# Side-chain swaps in a minibinder against a CheY-like receiver domain

The target is a CheY chemotaxis protein or CheY-like receiver (REC) domain from Hyphomicrobiales.

Target sequence: MMVQQARILLAENQPLVALDFEFALCDAGYEVLGPVGELTEGLRLAEKTRPDAAVLDVQLADGHVFPLARALMAAGVPIMFVTAHVAEERIWPATFRNCPRLGKPVDPQVFRRTAAAILAARDGGETAGVAVA

Starting binder sequence: QDIRNYGRRFEDDDGHGDDGERLRRALKVLEEMLKENLKKFKKLKKEIADGDGDPEEKREMLPILKRVLRHMRRYIKDIRRALRQ

Computed backbone of the complex, before any changes:
Amino acid sequence: MMVQQARILLAENQPLVALDFEFALCDAGYEVLGPVGELTEGLRLAEKTRPDAAVLDVQLADGHVFPLARALMAAGVPIMFVTAHVAEERIWPATFRNCPRLGKPVDPQVFRRTAAAILAARDGGETAGVAVA
Amino acid sequence: QDIRNYGRRFEDDDGHGDDGERLRRALKVLEEMLKENLKKFKKLKKEIADGDGDPEEKREMLPILKRVLRHMRRYIKDIRRALRQ
Repeated sequence: MMVQQARILLAENQPLVALDFEFALCDAGYEVLGPVGELTEGLRLAEKTRPDAAVLDVQLADGHVFPLARALMAAGVPIMFVTAHVAEERIWPATFRNCPRLGKPVDPQVFRRTAAAILAARDGGETAGVAVA
Repeated sequence: QDIRNYGRRFEDDDGHGDDGERLRRALKVLEEMLKENLKKFKKLKKEIADGDGDPEEKREMLPILKRVLRHMRRYIKDIRRALRQ
């Protein structure tokens, strides 16, 4: 479908879940950067690469993902979260209010549609939103 | 092709590697992961049958593991076919 492959940074600590997400993203036609299971490795990867979007679990092996999410958002990278902690509103910084959140276990079709939606918002319908940021 | 997207993680740093080399590296990794995850699948099924651990968590992980195994088998088959051509 796409002439240029979108590159998705994937941060997920559980190896089986990371594989599941990686295969889903590859089946959708995307290149996966990672997966990384640690915040520190995710930060290094974000500095070294130019992701088009990111799929982030909140809980990583060495802490919560939010410093990585902030760095990516500052670079204009659209973000979606996947987490067992969707219902814990107290952990969510206001900065990420408009980022989609999916509760684990994630429905594969919802996962794929959400990834496509954040990429589409960057490219076409939400170019003005990216420019505002 | 799905296998080409997965195979991109095995590209050489300078981009000079050919698709056959990338696919052979991906195949080796996938075959090792398949063996490992088949062991996890058998263990998980036994744990569910024996009532070990949190049954809800294990029941949630079983469909994920089945899906991962199915993907790995499909990619291995497709890579082997591509390498024969």

All structures, and all judgments of whether a swap strengthens, weakens or maintains binding, come from computation rather than measurement.

## Round 1

With R9→K + V68→I, predicted affinity is essentially unchanged, and the starting design remains the incumbent. In binder helix 1, lysine keeps the salt bridge to target E22, though not arginine's additional packing. In helix 3, isoleucine meets the same target residues as valine: L16, L19 and D20. The site appears to accommodate an extra methylene group without profiting from it.

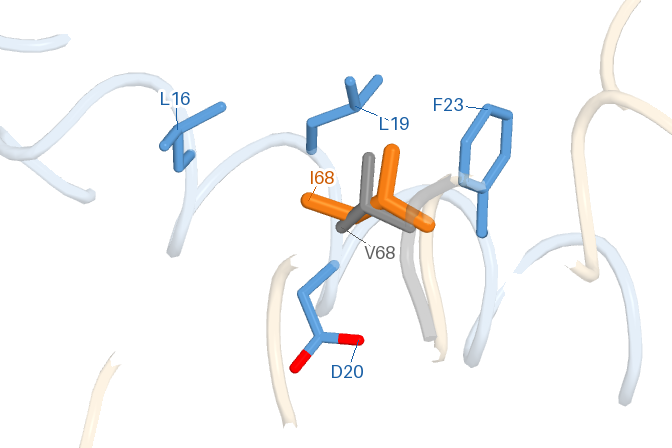
V68→I beside target L16, L19, D20 and F23, with the old side chain gray, the new one orange and target residues blue. In every panel, a dashed line is a polar contact in that particular model; a bond that most other predictions lack is treated as absent in the text.

## Round 2

R9→K + E11→R is predicted to bind more tightly and becomes the incumbent. K9 again pairs with target E22. Binder loop residue 11, which had no stable contact as glutamate, now forms a salt bridge with E31 on a target strand. Since R9→K brought no gain in round 1, the likelier cause is this charge reversal near an acidic partner.

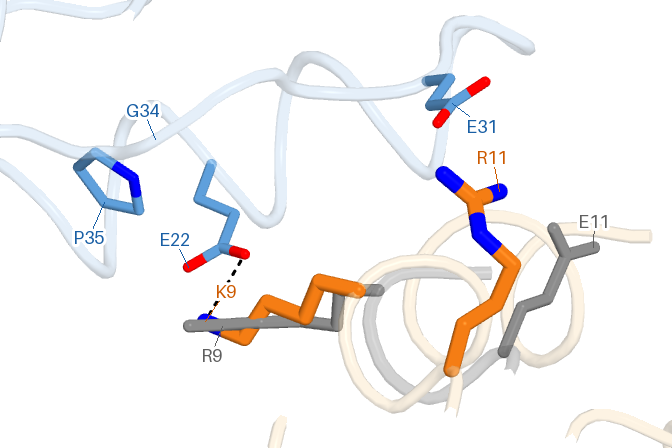
R9→K + E11→R with target E22, E31, G34 and P35.

## Round 3

The calculation strongly disfavors M33→I + Y75→F. In binder helix 2, the shorter, branched isoleucine only grazes target L19, against which methionine rested. In helix 3, phenylalanine still lies against target F23 but has no hydroxyl to hydrogen-bond with D27. The binder's R11 also loses its bridge to E31, and H71 its bond to D27. Either swap could be responsible.

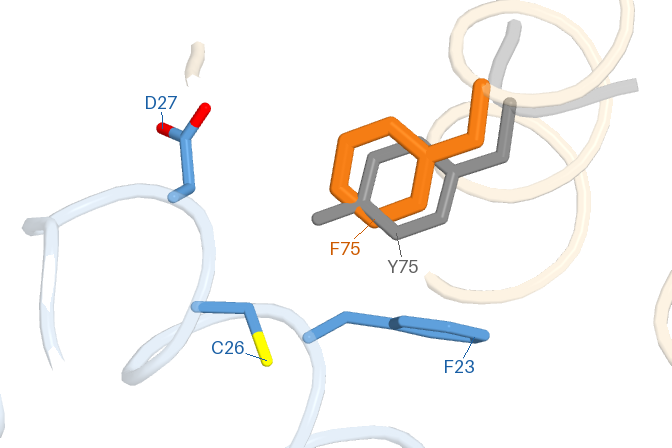
Y75→F with target F23, C26 and D27.

## Round 4

Predicted affinity decreases with K9→N + E60→I. The short, neutral asparagine gives up the salt bridge to target E22 and touches C26 instead, while binder N5 loses its packing against target C26 and Y30. In helix 3, isoleucine keeps glutamate's contact with the target loop residue P105. The loosening of helix 1 offers the clearer explanation, although the swaps are not tested separately.

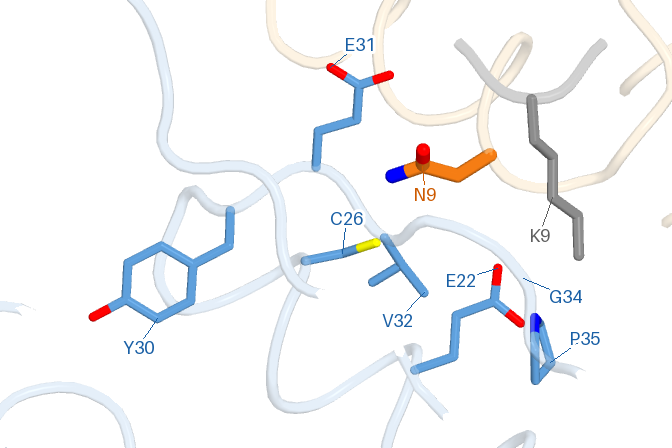
K9→N with target E22, C26, Y30, E31, V32, G34 and P35.

## Round 5

D2→A + M33→H is favored by the calculation, and both swaps are carried forward. Near the start of binder helix 1, aspartate placed a negative charge close to target D27, whereas alanine rests against it without repulsion. Binder Y75 also gains a hydrogen bond to the backbone of target F23. Histidine makes less contact with target L19 than methionine did, so relief of the charge conflict is the more plausible benefit.

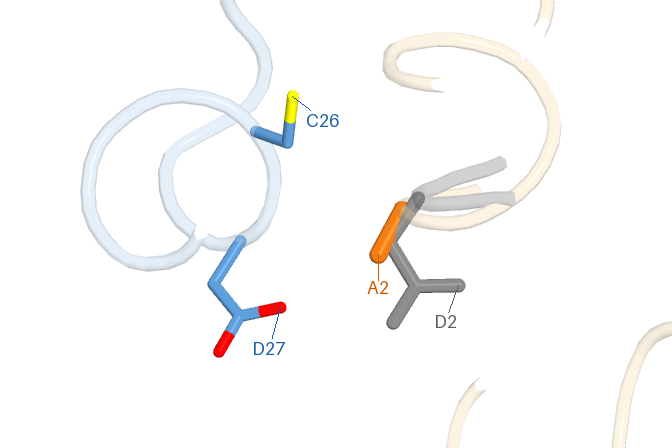
D2→A with target C26 and D27.

## Round 6

R8→N + R74→K leaves predicted affinity about level, and the incumbent stands. In helix 1, asparagine stays against target E31 but drops arginine's hydrogen bond and packing with Q5. In helix 3, lysine does not sustain the salt bridge to target D27, while binder M61 gains contact with target L16. Neither arginine seems essential, perhaps in part because binder H71 and Y75 also engage D27.

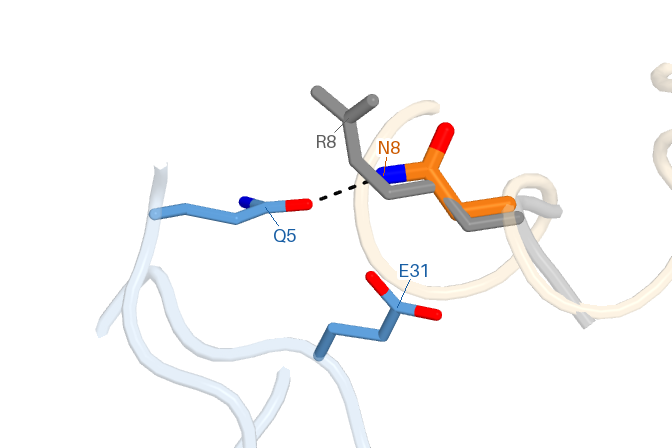
R8→N with target Q5 and E31.

## Round 7

The variant H71→F + Y75→L is predicted to bind more weakly. Both original helix 3 residues combine contact with target F23 and a hydrogen bond to D27. Their nonpolar replacements keep the former but cannot supply the latter, and Y75's bond to the F23 backbone disappears too. Binder V68 gains contact with F23, while A2 leaves D27. Facing the carboxylate with a phenyl ring instead of hydrogen-bond donors is probably a poor exchange.

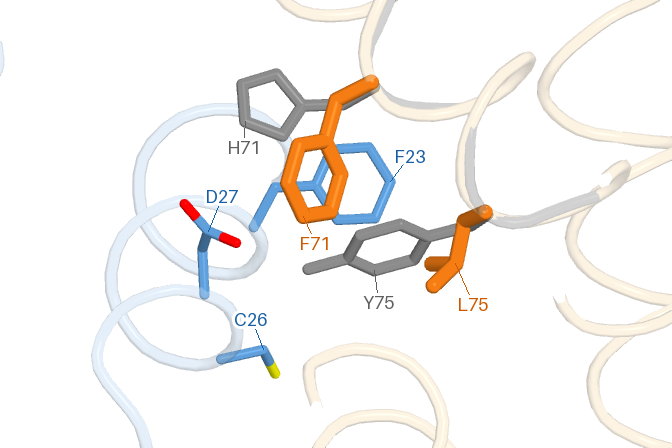
H71→F + Y75→L with target F23, C26 and D27.

## Round 8

For I64→R + L65→M, predicted affinity decreases sharply, and the binder cannot be placed reliably on the target. In the incumbent, both helix 3 residues cover target L16, with I64 also touching D20. Arginine might in principle pair with D20, but its long, charged side chain may suit the neighboring leucine badly. Without a trustworthy structure, neither swap can be singled out.

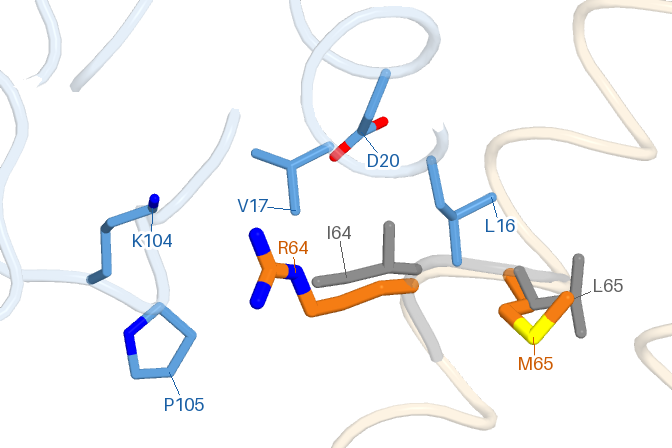
I64→R + L65→M laid onto the earlier design's pose, with target L16, V17, D20, K104 and P105.

## Round 9

R67→P + Y75→F is heavily disfavored by the calculation, which finds no dependable binding mode. Binder R67 normally forms a salt bridge with target D20 and leans against P108. Proline removes the charge and, lacking a backbone amide hydrogen, is likely to distort helix 3. Phenylalanine again deletes the hydroxyl that serves target D27, so both swaps are credible liabilities.

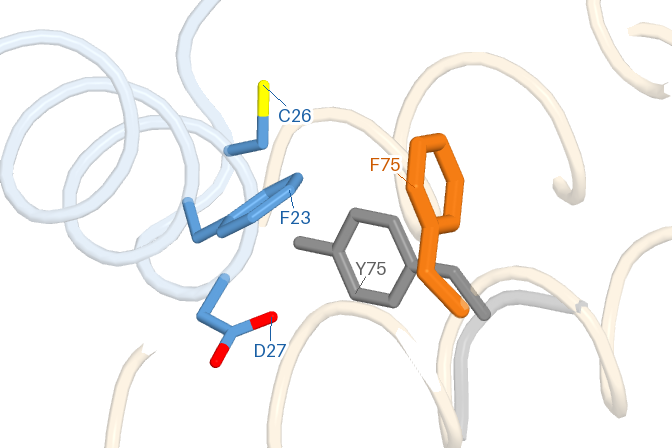
Y75→F laid onto the earlier design's pose, with target F23, C26 and D27.

## Round 10

Predicted affinity increases with R8→K + M72→L, making this the new incumbent. Lysine preserves the hydrogen bond to target Q5 and the contact with E31, although it packs less against Q5. In helix 3, leucine takes over methionine's contact with target F23. A less flexible side chain may fit that ring at lower entropic cost, but the contacts themselves do not explain the gain.

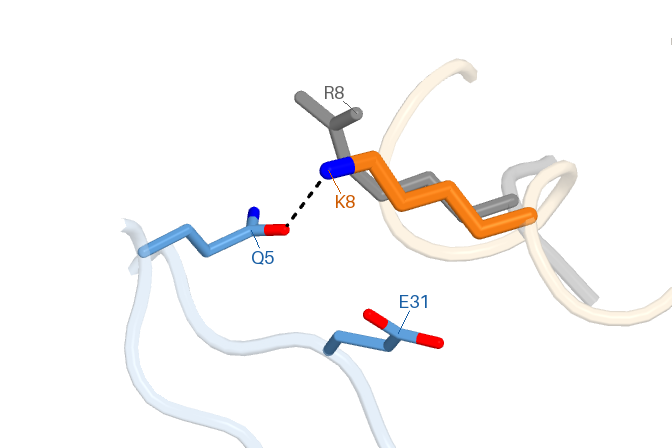
R8→K with target Q5 and E31.

## Round 11

I64→Y + L72→P is predicted to bind far more weakly, and no reliable complex emerges. Tyrosine puts a bulky ring where isoleucine fitted against target L16 and D20. Proline replaces the leucine that meets target F23 and probably disrupts helix 3. That disruption could suffice, so the round says little about tyrosine alone.

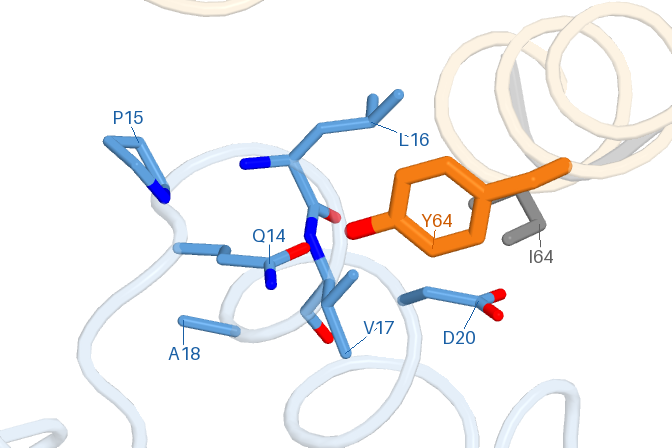
I64→Y laid onto the earlier design's pose, with target Q14, P15, L16, V17, A18 and D20.

## Round 12

A steep decrease in predicted affinity follows E60→Q + V68→T, with the binder's placement left uncertain. Glutamine removes a charge from the residue beside target P105. Threonine keeps valine's shape but brings a hydroxyl into the contact with target L16, L19 and D20. Given that isoleucine was tolerated here, position 68 may need to stay nonpolar, though a contribution from glutamine cannot be excluded.

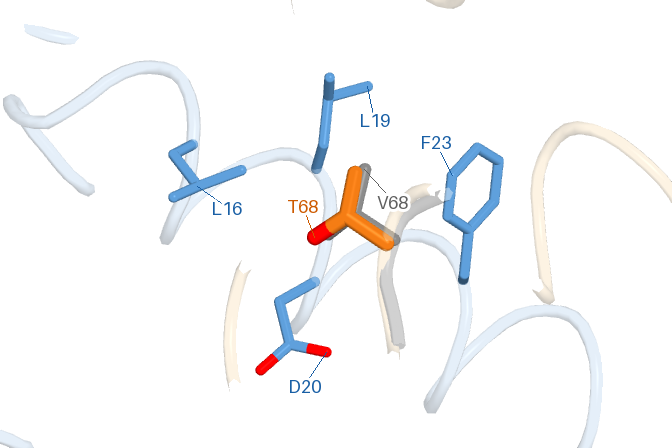
V68→T laid onto the earlier design's pose, with target L16, L19, D20 and F23.

## Round 13

The calculation strongly disfavors A2→S + L30→Y. Serine loses alanine's already marginal contact with target C26 and D27. In helix 2, tyrosine only brushes target F23, which leucine contacted well. Binder N5 also loses packing against target C26 and G29, and binder Y6 against E22. The larger ring may fit poorly and displace helix 1.

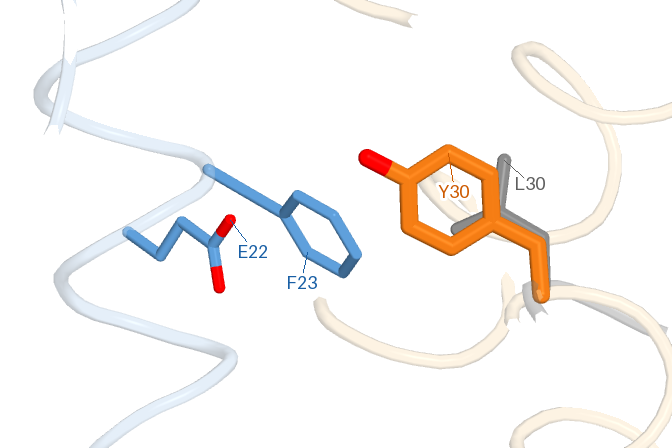
L30→Y with target E22 and F23.

## Round 14

M61→L + Y75→R is predicted to bind much more weakly. In helix 3, leucine scarcely reaches target L16, where methionine made good contact. Arginine stays against target F23 and forms a salt bridge with D27, yet binder H71 loses its own bond to D27. Binder N5 and Y6 also separate from target G29 and C26, respectively. A new salt bridge evidently need not compensate for a poorer fit around it.

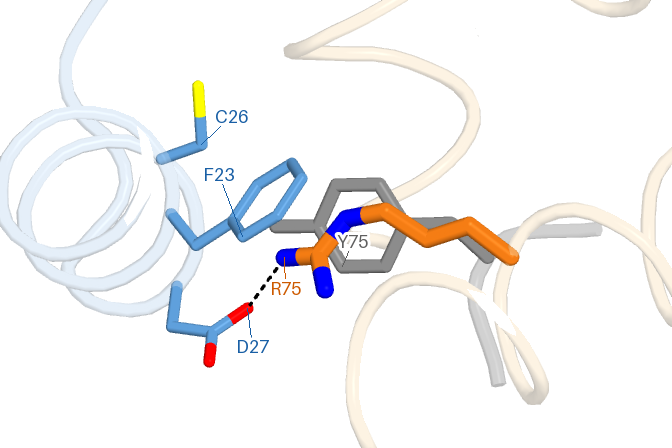
Y75→R with target F23, C26 and D27.

## Round 15

With R11→N + L30→Y, predicted affinity decreases markedly. Asparagine escapes arginine's proximity to the like-charged target R7, but forfeits the salt bridge to E31 and finds no lasting partner. Tyrosine again makes little contact with target F23. Binder Y6 loses target E22 and F23, and binder N5 loses G29. The resemblance to round 13 implicates L30→Y, with the missing bridge possibly adding to the cost.

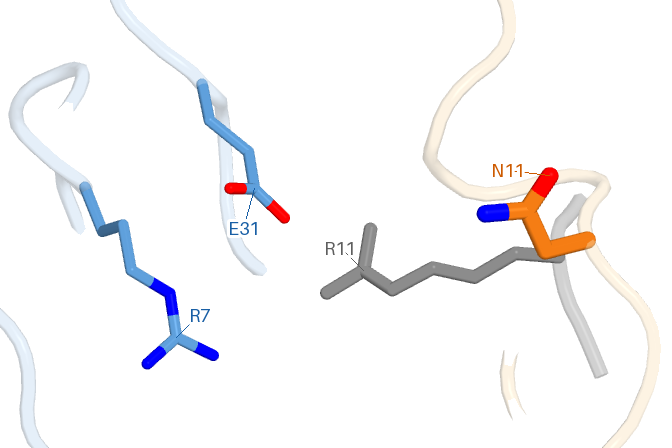
R11→N with target R7 and E31.

## Round 16

K9→E + L65→T is sharply disfavored, and the calculation settles on no credible arrangement of the complex. Glutamate would turn the salt bridge with target E22 into a repulsion between two acids. Threonine puts a polar, β-branched residue, less suited to a helix, where leucine met target L16. The charge reversal is an evident suspect, but the two effects cannot be separated.

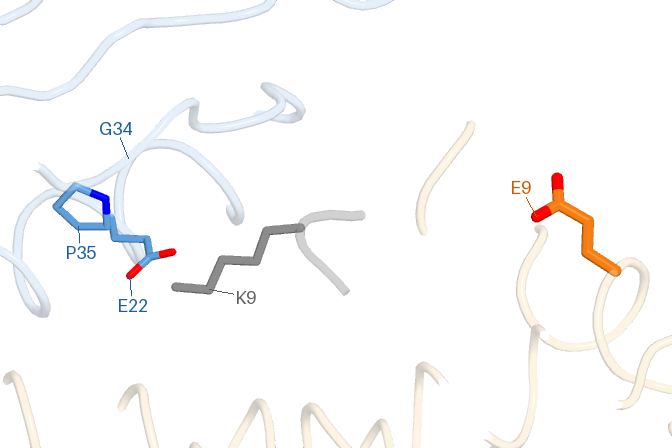
K9→E laid onto the earlier design's pose, with target E22, G34 and P35.

## Round 17

L65→A + H71→T is predicted to bind about as tightly as the incumbent, which is retained. Alanine still touches target L16, suggesting that position 65 does not need leucine's bulk. Threonine keeps contact with target F23 but loses histidine's hydrogen bond to D27, while binder Y75 gains packing against D27. The histidine bond therefore seems dispensable when the tyrosine is present.

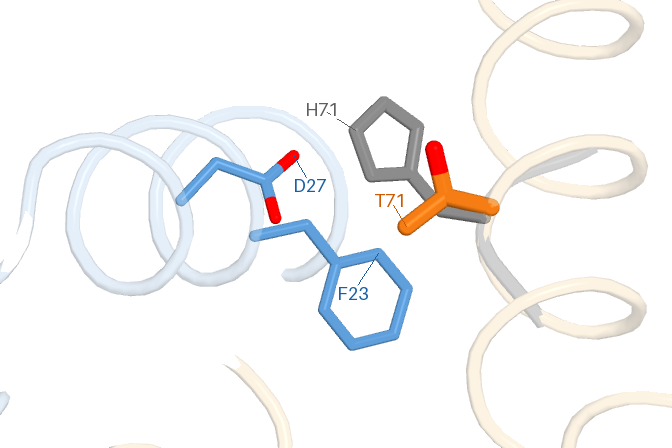
H71→T with target F23 and D27.

## Round 18

Predicted affinity decreases substantially with K8→E + Y75→I. Glutamate loses lysine's contacts with target Q5 and E31, plausibly because E31 repels it. Binder R11 also moves away from target R7 and loses its bridge to E31. Isoleucine holds neither of tyrosine's partners, target F23 and D27. Both helices thus shed interactions, and either loss could matter.

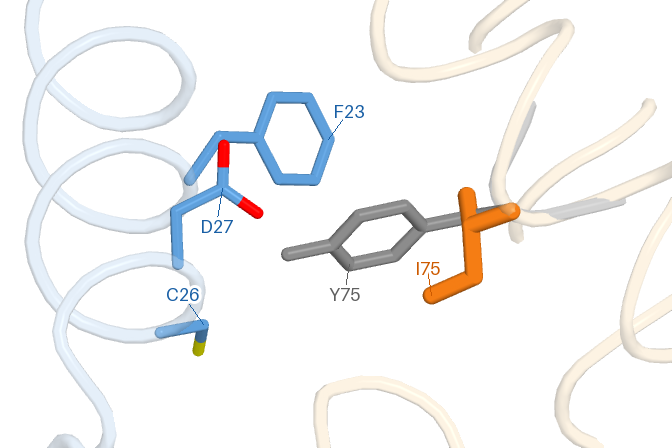
Y75→I with target F23, C26 and D27.

## The final design

The best design is the incumbent from round 10, carrying D2→A + R8→K + R9→K + E11→R + M33→H + M72→L. It is predicted to bind far more tightly than the starting design, and its interface is modelled with confidence.

Final binder sequence: QAIRNYGKKFRDDDGHGDDGERLRRALKVLEEHLKENLKKFKKLKKEIADGDGDPEEKREMLPILKRVLRHLRRYIKDIRRALRQ

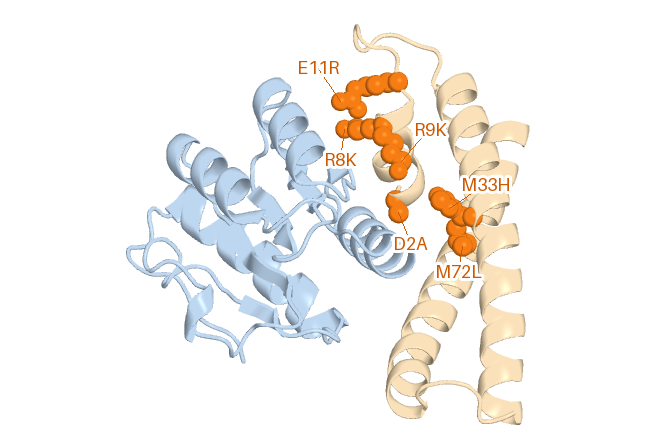
The final complex, with the target pale blue, the binder pale orange and side chains that differ from the start as orange spheres.

## What the target wants from a binder

The predictions favor nonpolar coverage of the target's helical patch of L16, L19 and F23. Binder M61, I64, L65 and V68 cover L16, with V68 and H33 meeting L19, while Y6, L30, H71, L72 and Y75 surround F23. Aliphatic side chains of moderate size suit positions 30, 64, 68 and 72, and position 65 tolerates alanine. Tyrosine is the preferred residue at 75, where it combines ring packing with a hydrogen bond to target D27. Every variant replacing it is disfavored, although each carries a second swap.

Around this patch, the predictions favor positive charges and hydrogen-bond donors facing the target's acids. Binder K9 pairs with target E22, R11 with E31 and R67 with D20, while N5 and K8 hydrogen-bond to target Q5. The bonds from binder H71 and R74 to D27 each appear more expendable, and a small neutral residue suits position 2.

The calculations argue against acidic residues at binder positions 2, 8, 9 and 11, proline within helix 3, bulky replacements at 30 and 64, and threonine at 65 or 68. Because every round pairs two swaps, these preferences are inferences, best supported where a pattern recurs.